Biochemist: What surface does this minibinder cover?

Structural biologist: A helix and neighboring loops on a response regulator receiver domain-containing protein from Tahibacter. All structures and binding outcomes here are computed, not measured.

Biochemist: The target sequence is: MKFTLLAEEGSRSSGGASPENHRVLLVEDQPDVARVTALGLAHLGVEVRVAATGSAALEQALAFRPTLVLLDLDLPDFNGHEVARRLRAQREFDAVWLVALTSWNTPDMRQRSVEAGMVEHLAKPIDLDVLARLLARLPRAFL

The starting binder, our first running best, is: NNPEESERERIRRSAYQIISQLIMLLRIFREEMKKQGSPEERRELRRRYAEIAISLLERLAAL

In silico complex, binder last:
């Protein structure tokens, strides 16, 4: 509930030129982690929305049409790999970058991420440099 | 969420995540302060980031 309000308030760059056109859906159930990560993404110039559960992520992806999904694998309602598989089952998300965030960065977990259609698997905690490098690698968004 | 993770390991992991979030927050704050705003804008930035930092520290202390 309160995450949804944070996402609506904290996701927009302030006036001026912004980077063309990435929309990031951050899927993270811990409010404090989501708040700071969203501030980092906004500082880097992208539009951000936050989903606190896997079911909220699936719903918000359809409305928000993200170009990147940062997906915590440790969600309260589903396995984050299941969220990724459900997104990839829909053709409108074929080109979206799905990026896993996890405390468990083992080869087995990375392989499961690849099998779920994710393009990157990142260990938590994540920092601003990692976010910036990830964003710099995204293809130009075409709206 | 790992059923084999002990409570002690969970607390340690949570602490590391909170500390990392504090580090990221302070770095963003430093970069935002470089943008040279009005005195009111700088005060609001300090207030907002202090509020978030206090929240993170309170959570760290509660572990």
């Amino acid at each position: 509930m309160k995450f949804t309000l944070l996402a609506e308030e904290g996701s927009r760059s302030s006036g001026g030129a912004s980077p063309e056109n990435h929309r990031v859906l951050l899927v993270e159930d811990q409010p404090d982690v989501a708040r700071v990560t969203a501030l980092g993404l906004a500082h880097l110039g992208v539009e951000v929305r936050v989903a606190a559960t896997g079911s909220a992520a699936l719903e918000q992806a359809l409305a928000f049409r993200p170009t990147l999904v940062l997906l915590d694998l440790d969600l309260p309602d589903f396995n984050g790999h299941e969220v990724a598989r459900r997104l990839r089952a829909q053709r409108e998300f074929d080109a979206v970058w799905l990026v896993a965030l996890t405390s468990w960065n083992t080869p087995d977990m990375r392989q499961r991420s690849v099998e779920a259609g994710m393009v990157e698997h990142l260990a938590k905690p994540i920092d601003l440099d990692v976010l910036a490098r990830l964003l710099a690698r995204l293809p130009r968004a075409f709206l | 969420n790992n059923p084999e993770e002990s409570e002690r390991e969970r607390i340690r992991r949570s602490a590391y995540q909170i500390i990392s979030q504090l580090i990221m927050l302070l770095r963003i704050f430093r970069e935002e302060m470089k943008k040279q705003g009005s005195p009111e804008e700088r005060r609001e930035l300090r207030r907002r980031y202090a509020e978030i930092a206090i929240s993170l520290l309170e959570r760290l202390a509660a572990l």

The first design is Q21K/E31Q/R48A. Binder Q21 rests on target V33 and V36, E31 on target H43, and R48 grazes target L39. What happens?

Structural biologist: It is a far poorer predicted binder, with no reliable placement. Burying lysine's charge against valines may be costly, though that change isn't isolated.

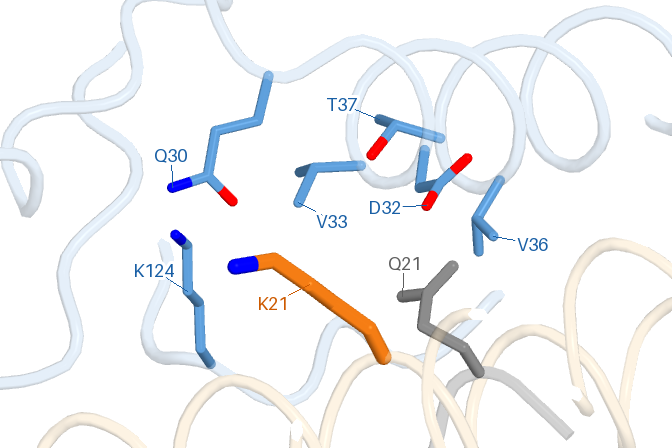
Q21K near target V33, V36 and T37, with the old side chain gray, the new orange and target residues blue. Each close-up shows one of several predicted models, with close polar atoms joined by dashes; only those that persist from model to model count as bonds in the text.

Biochemist: And Q17E/E31D/E32V? Q17 hydrogen-bonds to target S103; both glutamates touch target H43, E32 with a hydrogen bond.

Structural biologist: The calculation shows little difference, so we keep the start. E17 only brushes target K124, while D31 takes over the bond to H43, perhaps compensating for V32.

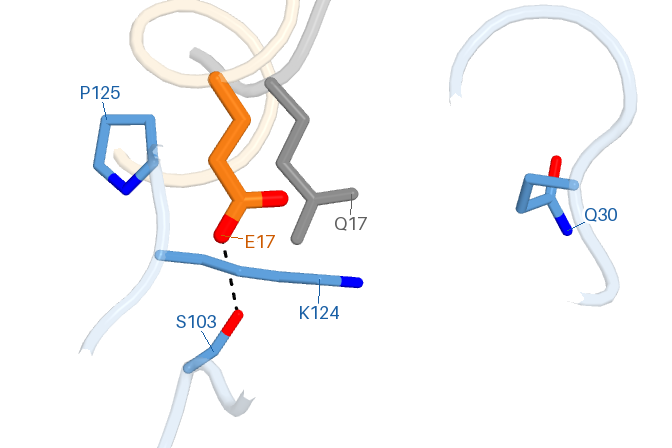
Q17E near target S103, K124 and P125.

Biochemist: E32Q/I52M alters that H43 partner and the isoleucine against target R35.

Structural biologist: It underperforms in silico. M52 also reaches target L39, and binder Q21 bonds to target T37, but Q32 loses its hydrogen bond and binder I28 leaves target G40. The helices may seat less well.

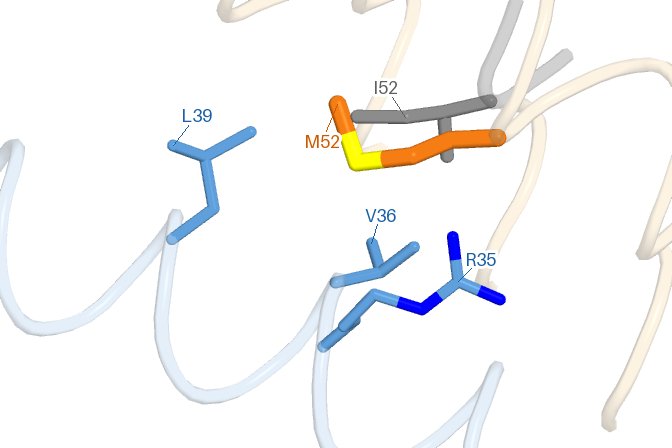
I52M beside target R35, V36 and L39.

Biochemist: What about Q17F/Q21F, replacing the glutamines on target S103, V33 and V36?

Structural biologist: It is strongly disfavored by the calculation, which finds no dependable complex. The rings are plausibly too bulky for this part of the first helix.

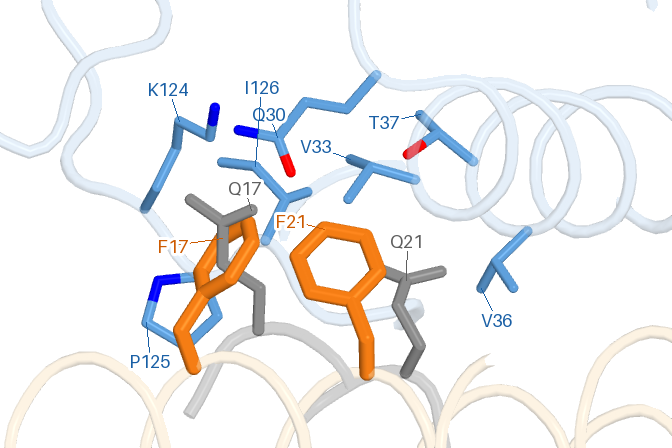
Q17F/Q21F near target V33, V36 and K124.

Biochemist: R27A/I52T? R27 lies against target L128 and forms a salt bridge with target D129; I52 meets target R35.

Structural biologist: That is expected to hurt badly, and the binding position becomes uncertain. Alanine cannot form the bridge and threonine offers less nonpolar surface; either could matter.

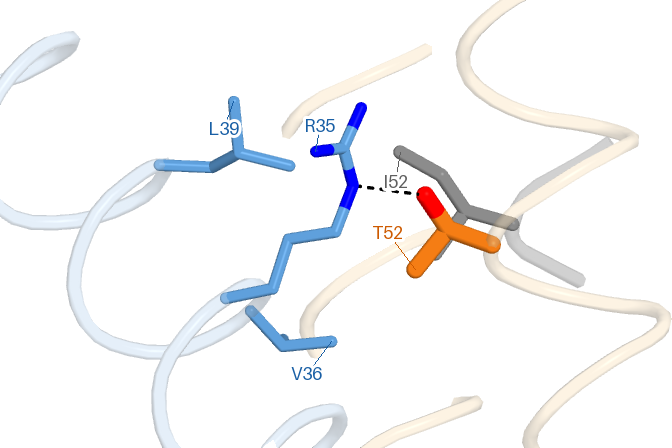
I52T beside target R35, V36 and L39.

Biochemist: In N1S/E32L, N1 starts out grazing target D74, and E32 bonded to target H43.

Structural biologist: The prediction is essentially level. Neither new residue holds a contact, and binder M24 replaces I28 against target L128. The E32 bond looks dispensable.

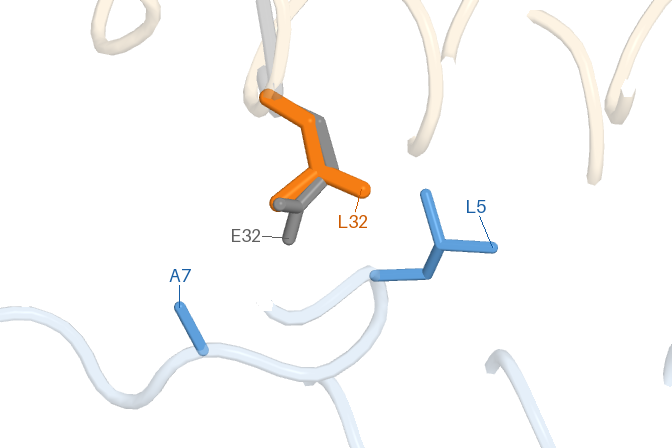
E32L with target L5 and A7, the old binder overlaid on the new pose.

Biochemist: And E31D/R48H, where E31 touches target H43 and R48 skims target L39?

Structural biologist: About even in silico, so the start stays. D31 bonds to H43 and binder S55 to target D32, while H48 remains peripheral. Extra hydrogen bonds may gain little where water competes.

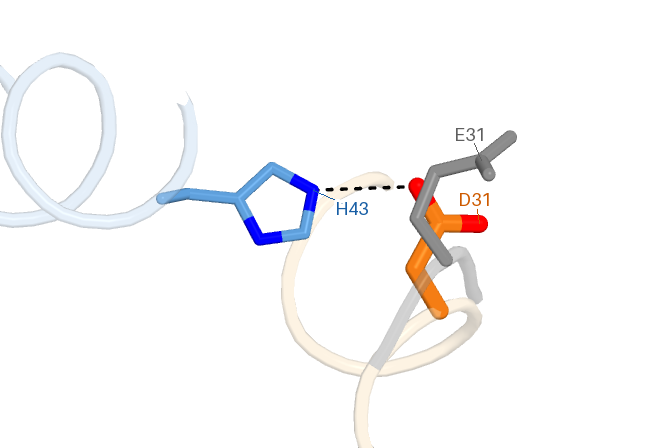
E31D beside target H43.

Biochemist: E32V/L56R changes the H43 partner and the leucine lying on target D32.

Structural biologist: It underperforms severely in silico, without a credible docking. E32V was tolerated earlier, so I suspect L56R: arginine may not fit, even beside an acid.

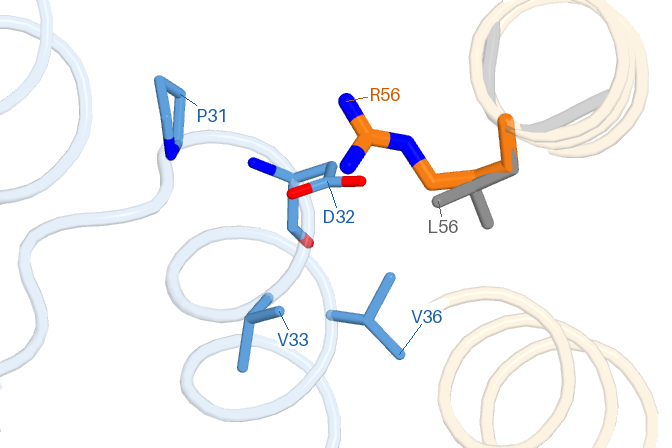
L56R overlaid on the earlier pose, near target D32, V33 and V36.

Biochemist: What of N1Y/M24W? N1 skims target D74, and M24 sits on target V36 and D127.

Structural biologist: A much poorer predicted binder. Y1 brushes target W104. W24 adds target T37, L128 and L131, but binder I28 loses target L39 and G40, suggesting the large ring props its neighbor away.

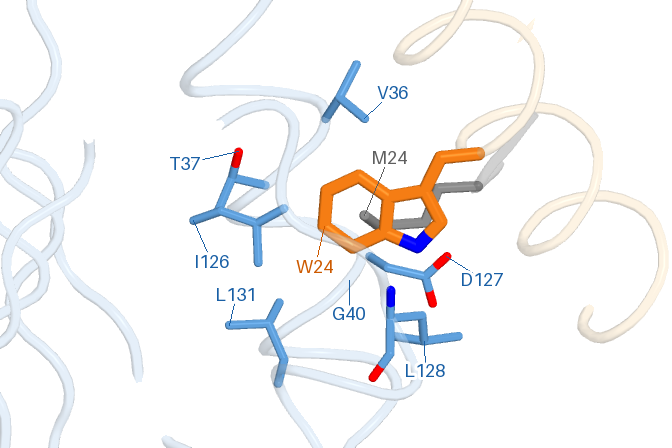
M24W among target V36, T37, L128 and L131.

Biochemist: N2L/R30E? N2, in the opening loop, touches target W104; R30 has no lasting partner.

Structural biologist: This outperforms the start in silico and becomes the running best. L2 contacts target D74 and W104, binder P3 and E5 join it on W104, and binder N1's backbone bonds to target R112. Leucine probably settles the loop on the aromatic ring, though R30E could contribute.

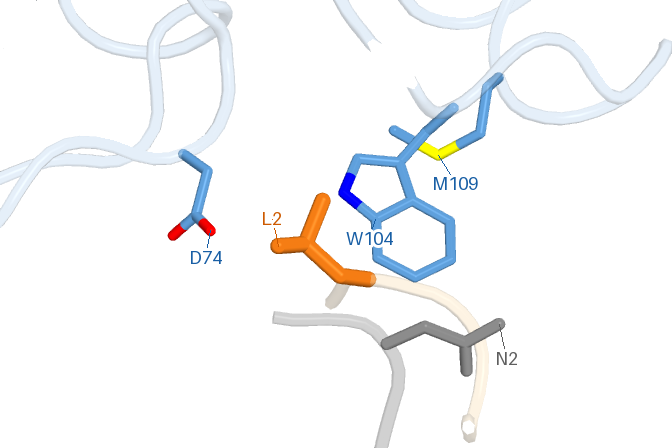
N2L near target D74, W104 and M109, the old binder overlaid on the new pose.

Biochemist: Next is Y16H/Q17I/Q21S. Y16 touches target P125, and Q17 now touches target V33. Q21 contacts target V33 and V36, hydrogen-bonding to T37 and the V33 backbone.

Structural biologist: The calculation favors it, so these changes join N2L/R30E in the running best. H16 keeps P125, I17 spans V33 and target K124, and S21 retains only V36. Isoleucine may suit this nonpolar patch while serine eases crowding, but their effects can't be separated.

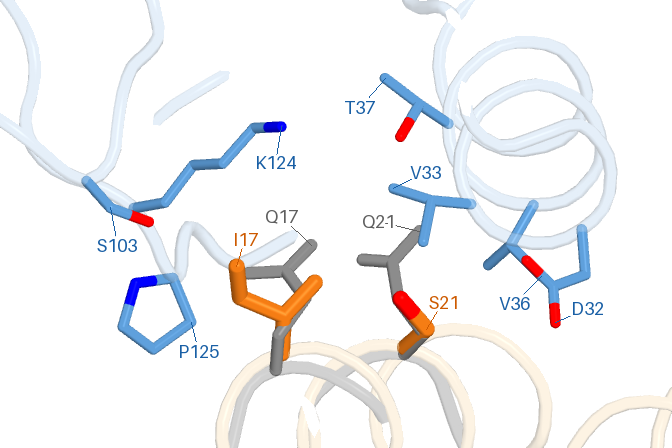
Q17I/Q21S near target V33, V36, T37 and K124.

Biochemist: How about P3I/K35N? P3 lies on target W104 and M109; K35 grazes target H43.

Structural biologist: It is expected to hurt. Neither replacement keeps a contact, and binder L2 and E5 leave W104, although binder R13 reaches it. Proline's rigidity likely holds the loop in shape.

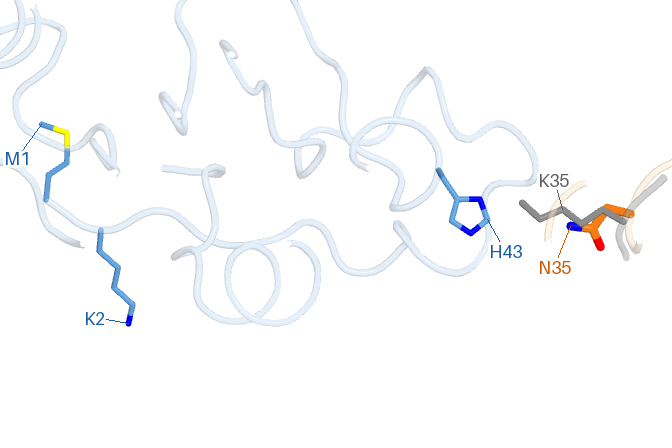
K35N with target M1, K2 and H43.

Biochemist: R13Y/S20N/S21G replaces residues touching target S103, P125 and V36, respectively.

Structural biologist: It is heavily disfavored by the calculation, leaving no trustworthy contacts to read. Glycine may weaken the helix, or the bulkier asparagine may crowd P125.

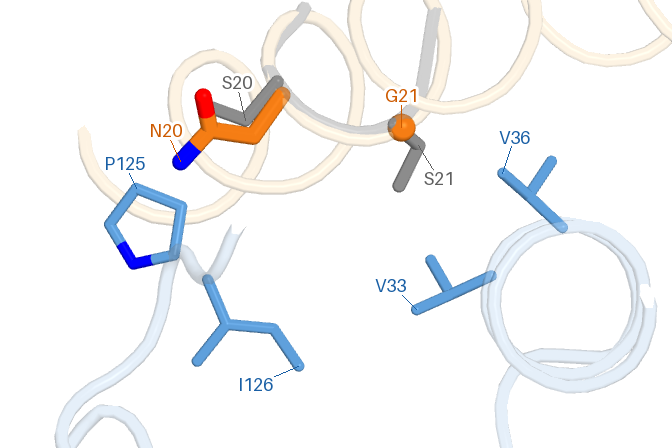
S20N/S21G overlaid on the earlier pose, near target V36 and P125.

Biochemist: And P3Y/R13K/S21N? P3 meets target W104 and M109, R13 target S103, and S21 target V36.

Structural biologist: A poorer predicted binder. N21 adds target V33 and binder I17 adds target P125, but K13 scarcely reaches S103, and binder L2, Y3 and E5 are all off W104. Again, losing proline seems to release the loop.

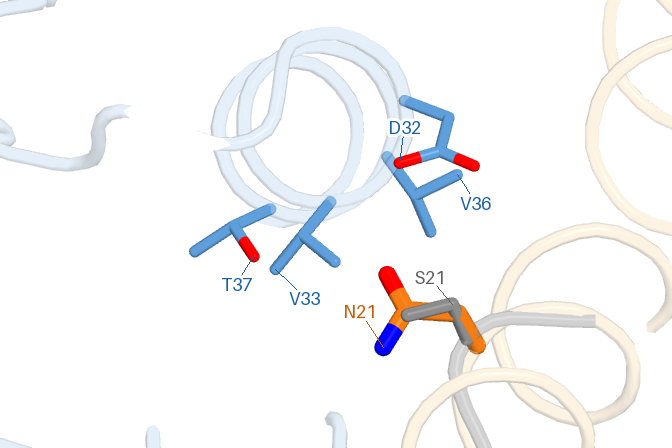
S21N beside target V33, V36 and T37.

Biochemist: L25F/E32I/R59H? L25 touches target V36, and E32 bonds to target H43. R59 hydrogen-bonds to target Q30 and pairs with the charge of target D32.

Structural biologist: It underperforms by a wide margin in silico. F25 stays on V36, I32 only brushes H43, and H59 hydrogen-bonds to D32 but loses Q30 and the salt bridge. Either those losses or phenylalanine's bulk could be responsible.

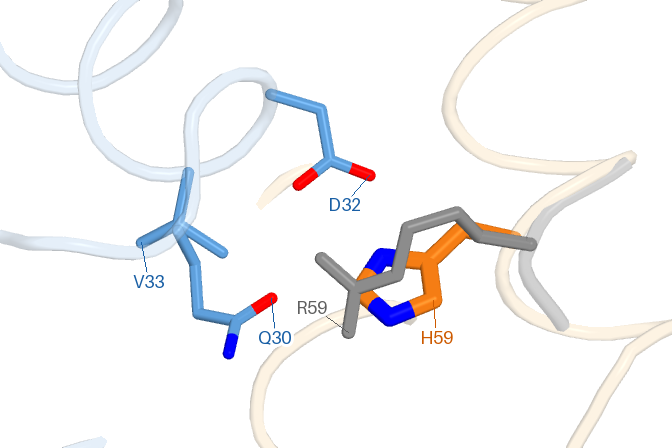
R59H near target Q30, D32 and V33.

Biochemist: What does L25F/E32K/R59K do at those same contacts?

Structural biologist: It too is expected to hurt greatly. F25 keeps target V36 and K32 grazes target H43. K59 bonds to target Q30 but forms no salt bridge, while binder S55 bonds to target D32. The shared L25F is a suspect, though its contacts don't show why.

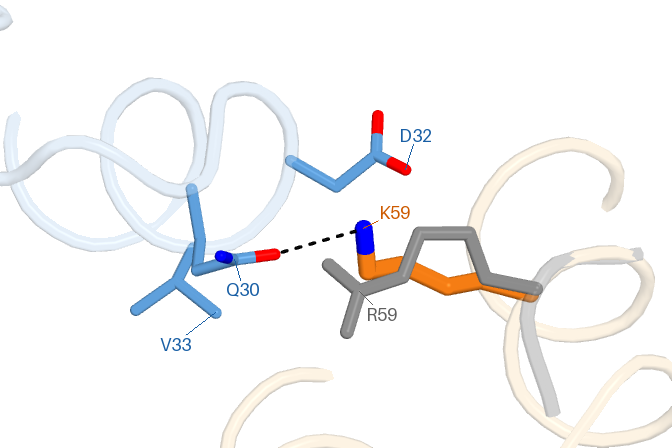
R59K near target Q30, D32 and V33.

Biochemist: Then N1S/H16G/R59N? N1 skims target N79, M109 and R112, H16 rests on target P125, and R59 holds target Q30 and D32.

Structural biologist: Predicted binding hardly moves, and the running best stands. S1's backbone bonds to R112, G16 barely reaches P125, and binder N59 and S55 both bond to D32. So the salt bridge appears replaceable, which casts more suspicion on L25F.

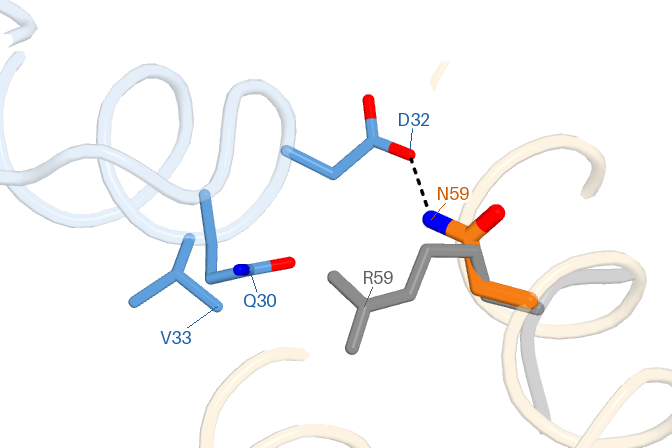
R59N near target Q30, D32 and V33.

Biochemist: E31S/Y49N/R59Y changes the residues on target H43, L39 and the Q30 and D32 pair, respectively.

Structural biologist: The calculation strongly disfavors it and cannot place the binder with confidence. N49 may leave L39 uncovered, or Y59 may fit poorly.

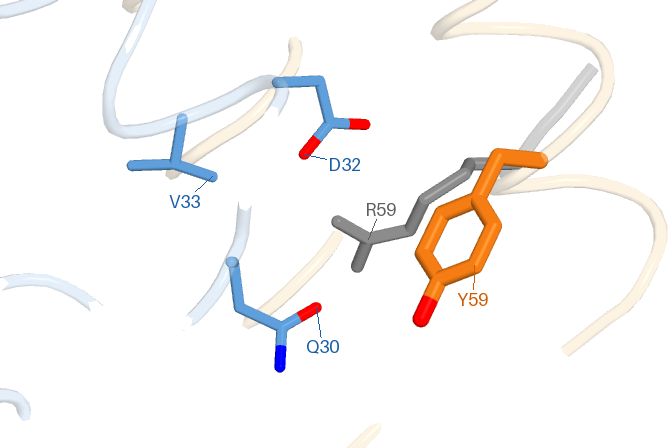
R59Y overlaid on the earlier pose, near target Q30 and D32.

Biochemist: And M24K/I28M/Y49H? M24 nestles among target V36, I126, D127 and L131. I28 touches target L39, G40, H43 and L128, and Y49 also meets L39.

Structural biologist: A far poorer predicted binder. K24 bonds to the I126 backbone but loses D127 and L131, M28 trades H43 for V36, and H49 disengages. Binder R27 also loses target L128 and D129. Charge in a nonpolar pocket is one likely cause.

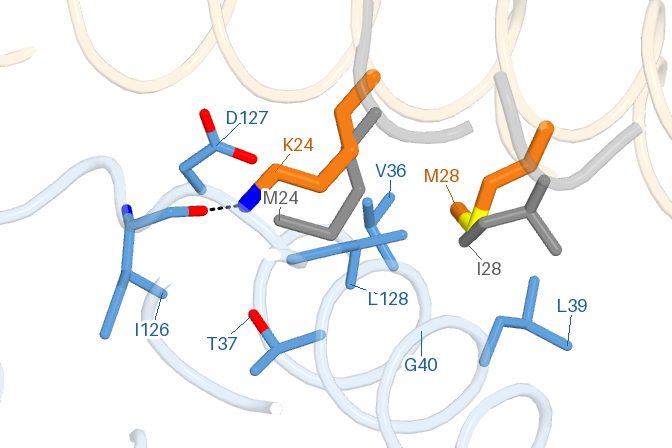
M24K/I28M among target V36, L39, I126 and L128.

Biochemist: Which design comes out best overall?

Structural biologist: The one carrying N2L/Y16H/Q17I/Q21S/R30E, a far better predicted binder than the start, with a confidently modelled interface. Its sequence is: NLPEESERERIRRSAHIIISSLIMLLRIFEEEMKKQGSPEERRELRRRYAEIAISLLERLAAL

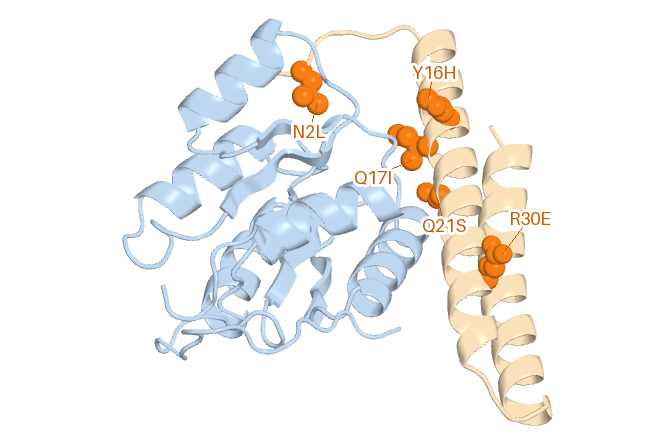
The final complex, with the target pale blue, the binder pale orange and side chains that differ from the start as orange spheres.

Biochemist: So what does this target want from a binder?

Structural biologist: The predictions favor medium-sized nonpolar side chains along the first helix: binder I17 on target V33, M24 and L25 around target V36, and I28 by target L39 and G40, with small serines at binder positions 20 and 21. They also favor binder L2 and P3 against target W104.

Around that core, the favored design keeps binder R27 paired with target D129, and binder Y49, I52 and L56 along target L39, R35 and D32. Binder position 59 accepts arginine or asparagine facing target D32, and binder position 32 tolerates valine or leucine.

Designs fare worse in silico with aromatic rings at binder positions 17, 21, 24, 25 or 59, positive charge at 21, 24 or 56, or loss of P3. Since those changes all come with others, each warning is an inference.